Side-chain edits to a minibinder against a Flavobacteriales SRPBCC family protein

The target was an SRPBCC family protein from a Flavobacteriales bacterium: MKVHVLERSQVLPIPIEQAWSFFSTPRNLSLITPPELGLRIREPFDDRAAHDGQLIRYTVRPLLGIPLPWLTRIERVSAPTHFADTQLRGPYARWYHEHRFEPVEGGTRMHDRVEYALPLGPVGALMHRLVVRRRIERIFDFRRQVLEGLFPASPEHHARTMAA

The starting design was a minibinder of 68 residues: MSAYERAVERYKRKARERGISDEDADRALRIFLKAARKFFDFDEENLERELENYLEGIIYFLLKYKRR

The predicted pose of the binder on its target:
Amino acid sequence: MKVHVLERSQVLPIPIEQAWSFFSTPRNLSLITPPELGLRIREPFDDRAAHDGQLIRYTVRPLLGIPLPWLTRIERVSAPTHFADTQLRGPYARWYHEHRFEPVEGGTRMHDRVEYALPLGPVGALMHRLVVRRRIERIFDFRRQVLEGLFPASPEHHARTMAA
Amino acid sequence: MSAYERAVERYKRKARERGISDEDADRALRIFLKAARKFFDFDEENLERELENYLEGIIYFLLKYKRR
């Protein structure tokens, strides 16, 4: 089974506690996912912050708008610095997504690492090369753009920090 | 009235009911549109619910993370 890796990093001009509060709240995932993908969290819905063993059920609409179920489990939670989600049931042969947060100059570095594999062997490898990798990359491009808008740098906060 | 216009109108009404200024609601909406302009066709009734769900997420964000 061929496992692919995608990694993205972004610095948000917010303290790590605010980053943790935003990213560990399952409701906020929809805000940073393109609405065209039709991601919806399904009942029963556990709205607590990310914790080990938490199950989240989604529906997503890949090509042609057909809704598909996706079940994930949250694991390896270490607030406020790390959590992961793993696919228990869904469209991938494997999906494992790590979220890391670390304080840095200017805010918090958020790091995403996705390990994924496609089903169907050689057909999956061809689909990855032609379509799937770019679609996953585009989802994270959207995510970056939204986050830059929601958490803009503040010249006053930057100047105040420099003066202290 | 288009599906987009209906969803935005309900969004602004809900934001006002929750004490969010029209200015803040509009600014957040523009962020959404700037980020999502490649992905949306809002004229389909089937997309109205996805858009509504997304816009309710913006209200939650403004109430939780924005000082008033």
């Amino acid at each position: 089974m061929k496992v692919h890796v995608l990694e993205r990093s972004q610095v948000l001009p917010i303290p790590i506690e605010q980053a943790w509060s935003f990213f560990s709240t399952p409701r906020n995932l929809s805000l940073i996912t393109p609405p065209e993908l039709g991601l919806r969290i399904r009942e029963p819905f556990d709205d607590r912050a990310a914790h080990d063993g938490q199950l989240i059920r989604y529906t997503v609409r890949p090509l042609l708008g057909i809704p598909l179920p996706w079940l994930t489990r949250i694991e390896r939670v270490s607030a406020p610095t790390h959590f992961a989600d793993t696919q228990l049931r869904g469209p991938y042969a494997r999906w494992y997504h790590e979220h890391r947060f670390e304080p840095v100059e200017g805010g918090t570095r958020m790091h995403d690492r996705v390990e994924y594999a496609l089903p169907l062997g050689p057909v999956g490898a061809l689909m990855h090369r032609l379509v799937v990798r770019r679609r996953i990359e585009r989802i994270f491009d959207f995510r970056r753009q939204v986050l830059e808008g929601l958490f803009p740098a503040s010249p006053e906060h930057h100047a105040r920090t420099m003066a202290a | 009235m288009s599906a987009y216009e209906r969803a935005v109108e309900r969004y602004k009404r809900k934001a006002r009911e929750r004490g969010i200024s029209d200015e803040d609601a509009d600014r957040a909406l523009r962020i959404f549109l700037k980020a999502a302009r490649k992905f949306f066709d809002f004229d389909e009734e089937n997309l109205e619910r996805e858009l509504e769900n997304y816009l309710e997420g913006i209200i939650y964000f403004l109430l939780k993370y924005k000082r008033r």

The site combined two stretches of the target. One supplied the hydrophobic Phe22, Leu31 and Pro35, and the other Phe142, Val146 and Leu150, with polar and charged residues nearby. The binder's second helix lay mainly along the latter stretch and its third helix along the former. All structures and changes in binding described here were computed from modelled interfaces, and none was measured. Each design was compared with its parent, the best binder up to that point.

The first design changed glutamate 50 to aspartate and ranked better. This third-helix residue kept its salt bridge to target Arg61 and gained packing against target Pro35. The shorter acid may have fitted closer to the proline while still reaching the positive charge. This design became the parent.

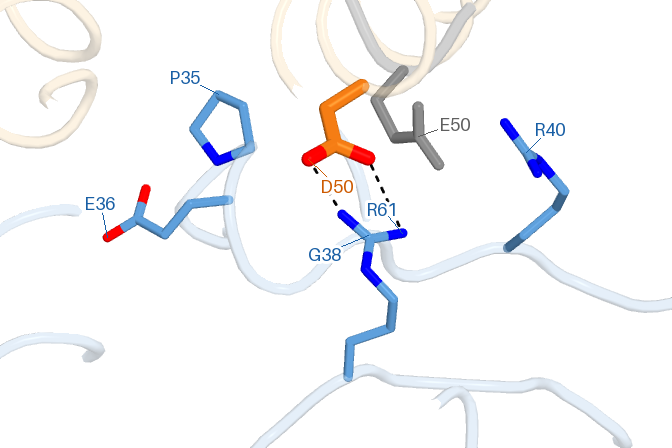
Glutamate 50 to aspartate is shown near target Pro35 and Arg61, with the old side chain gray, the new one orange and target residues blue. Only one of the repeated predictions is pictured each time, with dashes for its possible hydrogen bonds; the text goes by what most predictions agree on, which may be fewer bonds.

Changing arginine 49 to histidine, tyrosine 60 to histidine and phenylalanine 61 to tryptophan left computed binding about level. Binder His49 removed a positive charge from beside target Arg61, but His60 lost the tyrosine's hydrogen bond and packing with target Asp47. Binder Trp61 met the same hydrophobic residues as the phenylalanine. Gains and losses along the third helix may have cancelled, and the parent was retained.

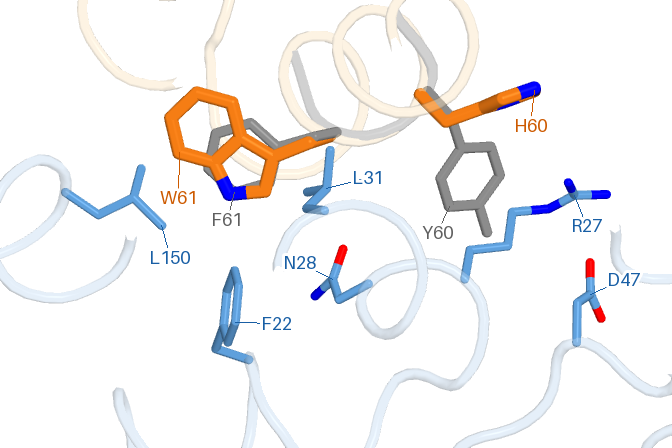
Phenylalanine 61 to tryptophan and tyrosine 60 to histidine are shown with target Phe22, Arg27, Leu31, Asp47 and Leu150.

With alanine 36 to leucine and phenylalanine 40 to tyrosine, the modelled interface improved. Binder Leu36, on the second helix, still touched target Pro35 and Phe142. In the adjoining loop, Tyr40 extended its packing from target Pro35 to Glu36 and Phe142 and formed a hydrogen bond to Glu36. A hydroxyl suits an acidic neighbour, although neither edit was tested alone. Both were carried forward.

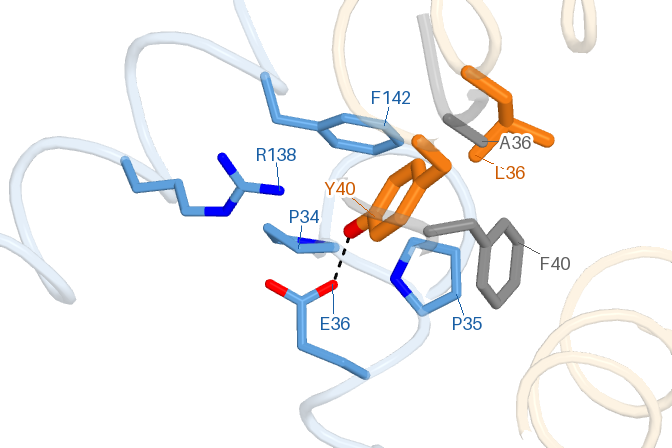
Phenylalanine 40 to tyrosine and alanine 36 to leucine appear beside target Pro35, Glu36 and Phe142.

The next design combined valine 8 to alanine, leucine 36 to threonine and tyrosine 54 to lysine, and was predicted to bind better. On the binder's third helix, Lys54 gave up the ring's contacts with target Pro35 and Phe142, lay against Ser30 and Leu31, and hydrogen-bonded to the backbone of Thr33 instead of Leu31. A flexible amine is well suited to reaching backbone carbonyls. Binder Thr36 kept only target Pro35, binder Tyr40 lost its hydrogen bond, and position 8 remained off the interface. The gain could not be assigned to one edit, and all three were kept.

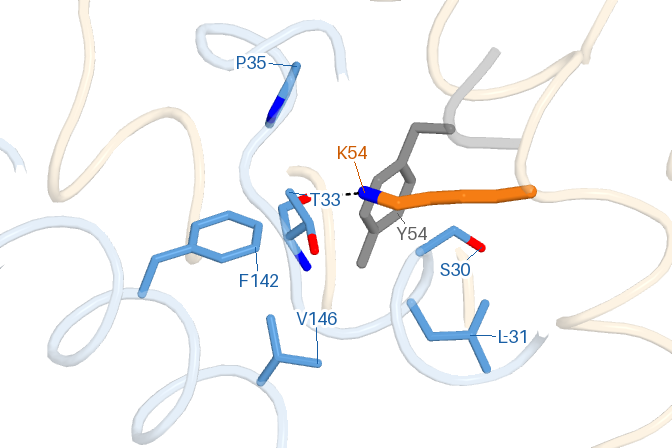
Tyrosine 54 to lysine is drawn with target Ser30, Leu31, Thr33 and Pro35.

When lysine 38 to arginine was paired with asparagine 46 to methionine, computed binding went down sharply. On the second helix, Arg38 lost the lysine's hydrogen bond to target Gln145, while Met46 on the third newly reached target Pro35. Binder Ile31 also came away from target Val146 and Leu150, suggesting that new packing came at the expense of old. The parent stood.

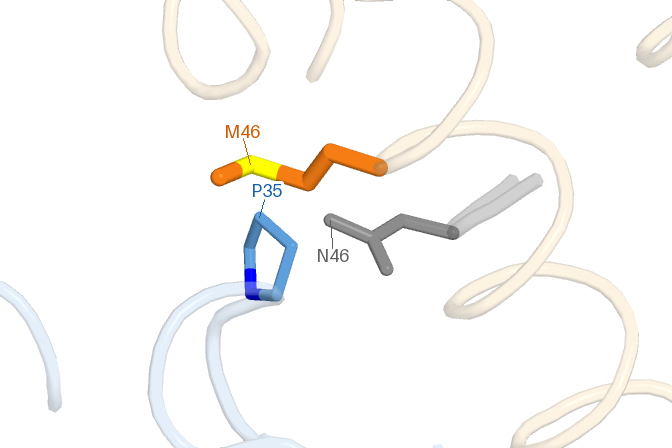
Asparagine 46 to methionine is shown beside target Pro35.

A design carrying phenylalanine 32 to glutamine and phenylalanine 61 to glutamate ranked far worse and was discarded. It could not be placed reliably on the target. In the parent, binder Phe32 had covered target Leu31, Val146 and Leu150, and binder Phe61 had covered target Phe22, Leu150 and Phe151. An amide and a charge were probably poor partners for this nonpolar surface.

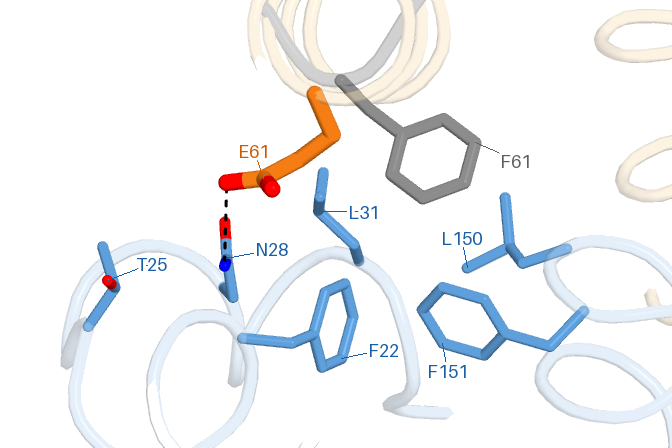
Phenylalanine 61 to glutamate appears among target Phe22, Leu31, Leu150 and Phe151.

Together, arginine 30 to glutamine and tyrosine 60 to glutamate were predicted to be harmless. Neither position held a lasting contact with the target before or after, which probably explains why the shift in charge was tolerated. The edits offered no gain and were not adopted.

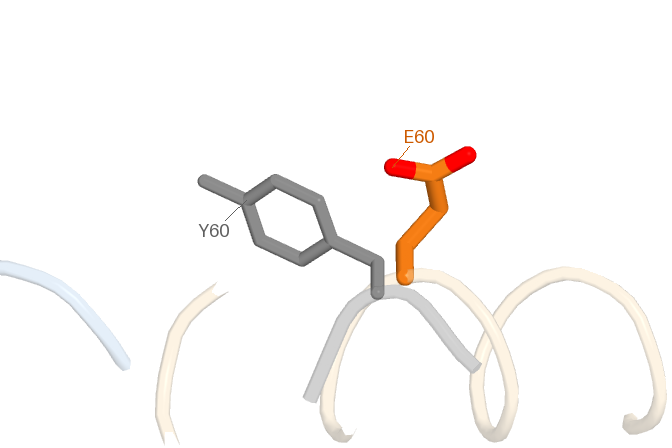
Tyrosine 60 to glutamate is shown with no target residue near enough to draw.

The edits phenylalanine 32 to tyrosine and isoleucine 58 to phenylalanine made the modelled interface deteriorate greatly. Binder Tyr32 left target Leu31, Val146 and Leu150 for Pro35 and Phe142, while Phe58 pressed on target Leu31, which the isoleucine had only grazed. The hydroxyl, the added bulk or both may have displaced the ring from its hydrophobic patch. Neither edit was kept.

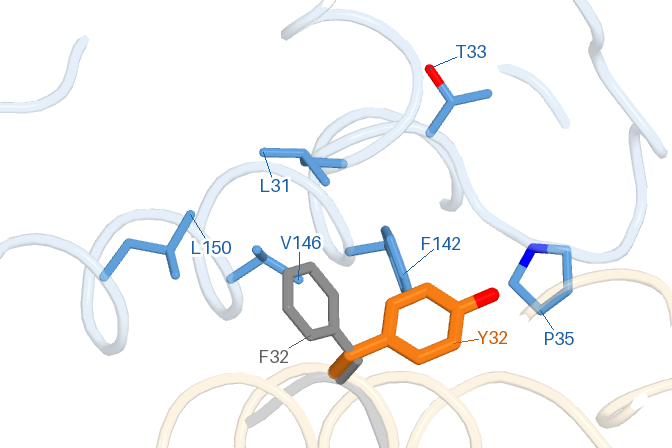
Phenylalanine 32 to tyrosine is drawn with target Leu31, Pro35, Phe142, Val146 and Leu150.

Combining phenylalanine 39 to tyrosine with lysine 54 to histidine gave a design predicted to bind much worse. On the second helix, Phe39 had spanned target Arg138, Asp141, Phe142 and Gln145, whereas the tyrosine rested on Arg138 alone. Binder His54 bonded to the backbone of target Leu31 in place of Thr33. The reduced packing was a plausible cause, though the edits were not separated, and the parent remained.

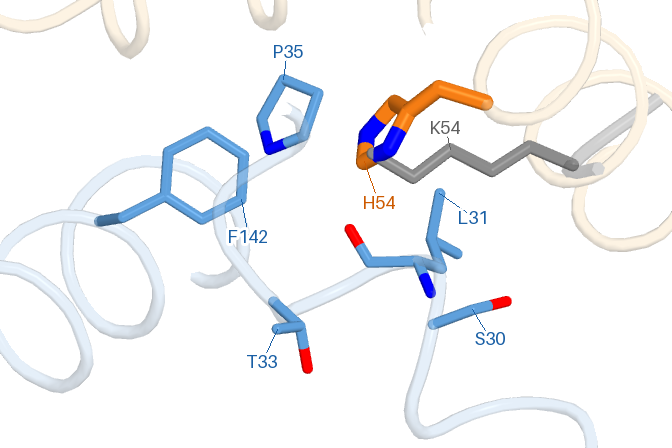
Lysine 54 to histidine is shown with target Ser30, Leu31, Thr33 and Phe142.

On its own, lysine 38 to arginine ranked far worse and was rejected. The hydrogen bond to target Gln145 survived and no contact was lost, so the contacts did not explain the drop.

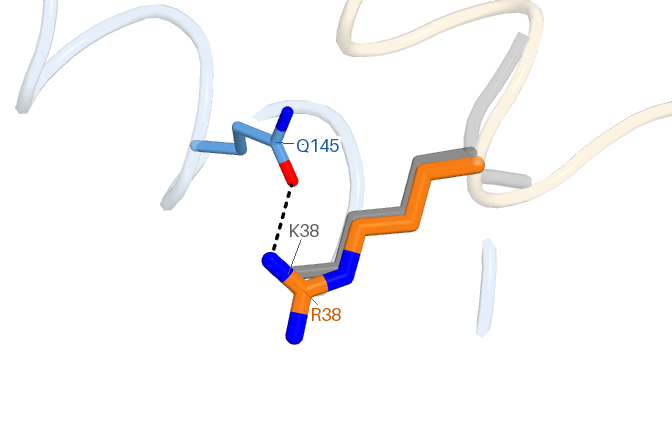
Lysine 38 to arginine appears next to target Gln145.

Asparagine 46 to methionine, also made alone, was predicted to be very harmful and was set aside. The methionine again reached target Pro35, and binder Ile31 again lost target Val146 and Leu150. Binder Thr36 lost its contact with the proline too. In this parent, the longer side chain may have shifted the second helix.

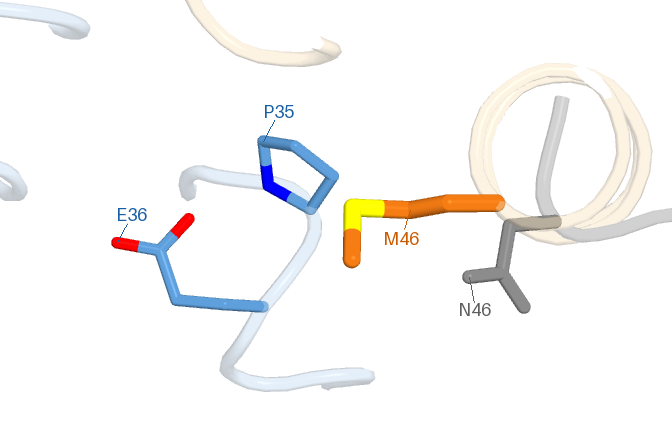
Asparagine 46 to methionine is drawn beside target Pro35 and Glu36.

With phenylalanine 32 to leucine, asparagine 46 to methionine and glycine 57 to valine, computed binding went up. Binder Leu32 retained target Leu31 and Val146, and Met46 lay against target Pro35 and Glu36. Where glycine had offered almost no contact, Val57 on the third helix met target Arg27, Asn28 and Leu31. Binder Lys66 also gained a hydrogen bond to the backbone of target Leu150. Since the methionine had fared badly alone, the smaller leucine, the space-filling valine or both presumably accommodated or outweighed it. All three entered the parent.

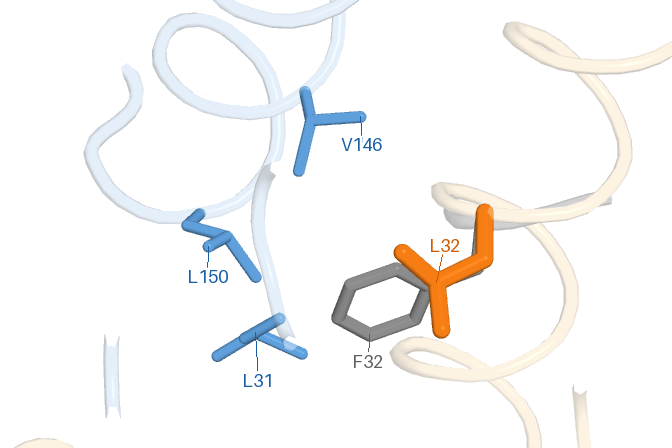
Phenylalanine 32 to leucine is shown against target Leu31, Val146 and Leu150.

Lysine 38 to arginine with glutamate 52 to aspartate ranked worse, leaving the parent in place. Binder Arg38 preserved the hydrogen bond to target Gln145, and neither acid at position 52 engaged the target. The contacts offered no clear cause, although aspartate is generally less favorable within a helix.

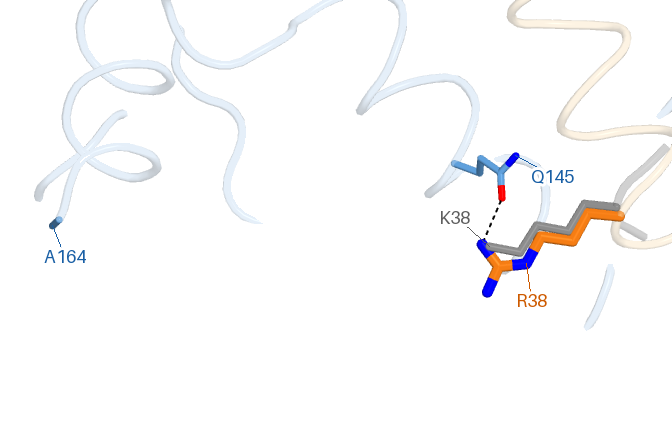
Lysine 38 to arginine is drawn with target Gln145 and Ala164.

After the edits leucine 32 to alanine, phenylalanine 39 to tyrosine and asparagine 53 to glutamate, computed binding fell steeply. No dependable arrangement of the complex emerged, and the design was dropped. Alanine was probably too short to replace leucine against target Leu31 and Val146. However, the edits also altered the broadly packed binder Phe39 and removed binder Asn53, which had touched target Arg40 and bonded to the backbone of target Leu39.

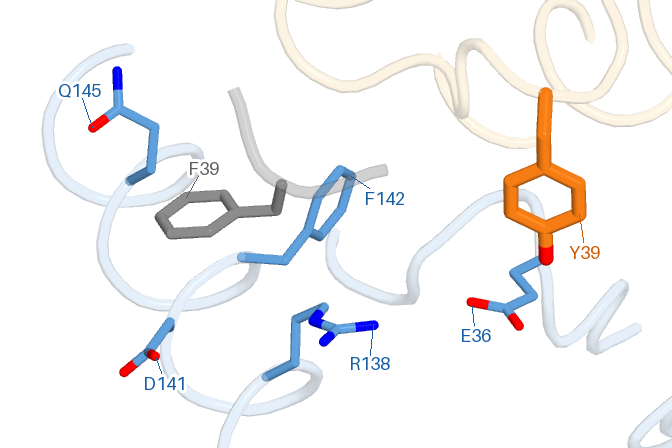
Phenylalanine 39 to tyrosine is overlaid on the parent's pose near target Arg138, Asp141, Phe142 and Gln145.

Made alone in the current parent, lysine 38 to arginine ranked about the same and was not retained. The bond to target Gln145 persisted, while binder Asn53 lost its packing with target Arg40. The predicted cost of arginine thus seemed to depend on the surrounding sequence, and the decline seen when it accompanied binder Asp52 pointed to that aspartate or to the pairing.

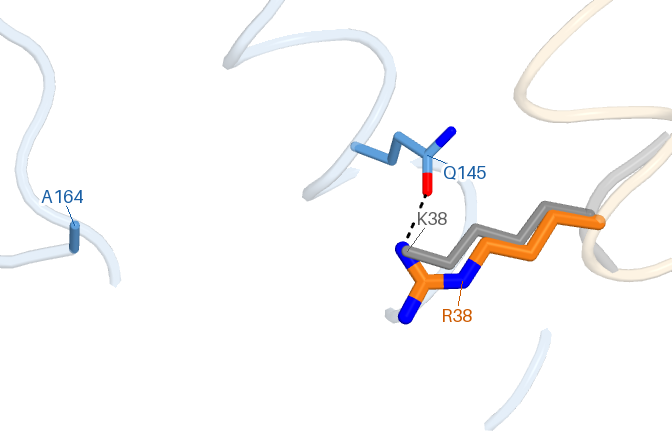
Lysine 38 to arginine appears alongside target Gln145 and Ala164.

With threonine 36 to tyrosine, valine 57 to aspartate and lysine 64 to tyrosine, the modelled interface deteriorated. Binder Tyr36 added contact with target Phe142, and Tyr64 found no stable partner. Binder Asp57 traded the valine's packing for a hydrogen bond to target Ser30, and binder Tyr65 lost its bond to the backbone of target Phe22. A charge beside target Leu31 may have been costly, but its effect was not isolated. The parent was kept.

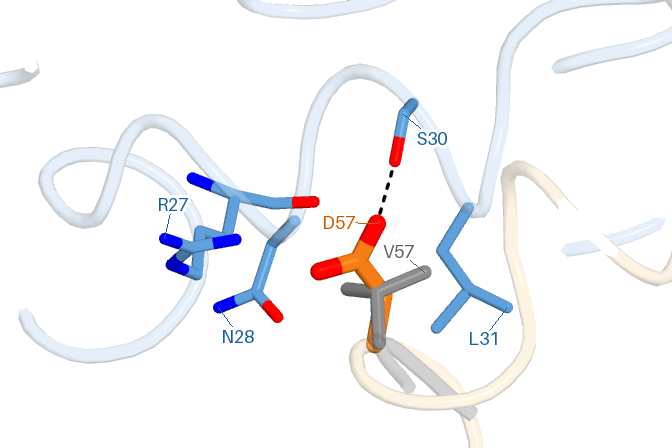
Valine 57 to aspartate is shown with target Arg27, Asn28, Ser30 and Leu31.

The best design overall was the one that introduced Leu32, Met46 and Val57 into a binder already carrying Ala8, Thr36, Tyr40, Asp50 and Lys54. It ranked far better than the start, and its interface was predicted with confidence.

Its sequence was: MSAYERAAERYKRKARERGISDEDADRALRILLKATRKFYDFDEEMLERDLENKLEVIIYFLLKYKRR

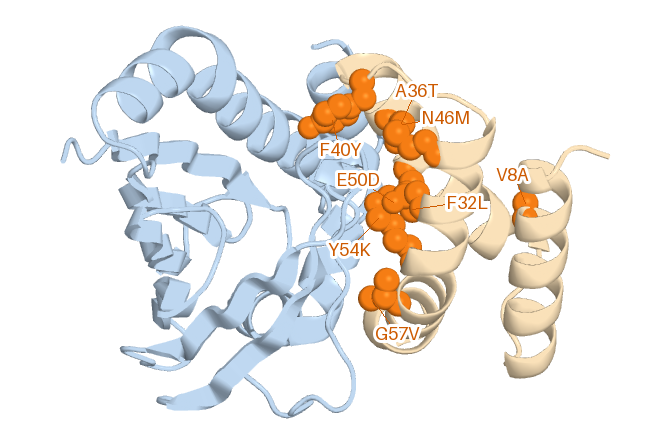
The final complex is shown with the target pale blue, the binder pale orange and side chains that differ from the start as orange spheres.

The predictions favored a hydrophobic centre, with binder Ile31, Leu32, Val57 and Phe61 covering target Phe22, Leu31, Val146 and Leu150, and binder Ala35, Phe39 and Tyr40 gathered around target Phe142. Binder Thr36, Met46 and the short acid Asp50 bordered target Pro35, though the methionine was favored only alongside Leu32 and Val57. Hydrogen-bonding side chains completed the interface, with binder Lys38 reaching target Gln145 and binder Asn53, Lys54, Tyr65 and Lys66 reaching the target's backbone. Binder positions 30 and 60 tolerated change.

The predictions disfavored designs with a polar or very small residue at binder position 32, an acid at 57 or 61, tyrosine at 39 or phenylalanine at 58, although each was seen only in combination with other edits. Arginine at 38 never ranked above lysine. Overall, they favored closely fitted nonpolar side chains over the target's hydrophobic patch, with polar groups placed where they could find a partner.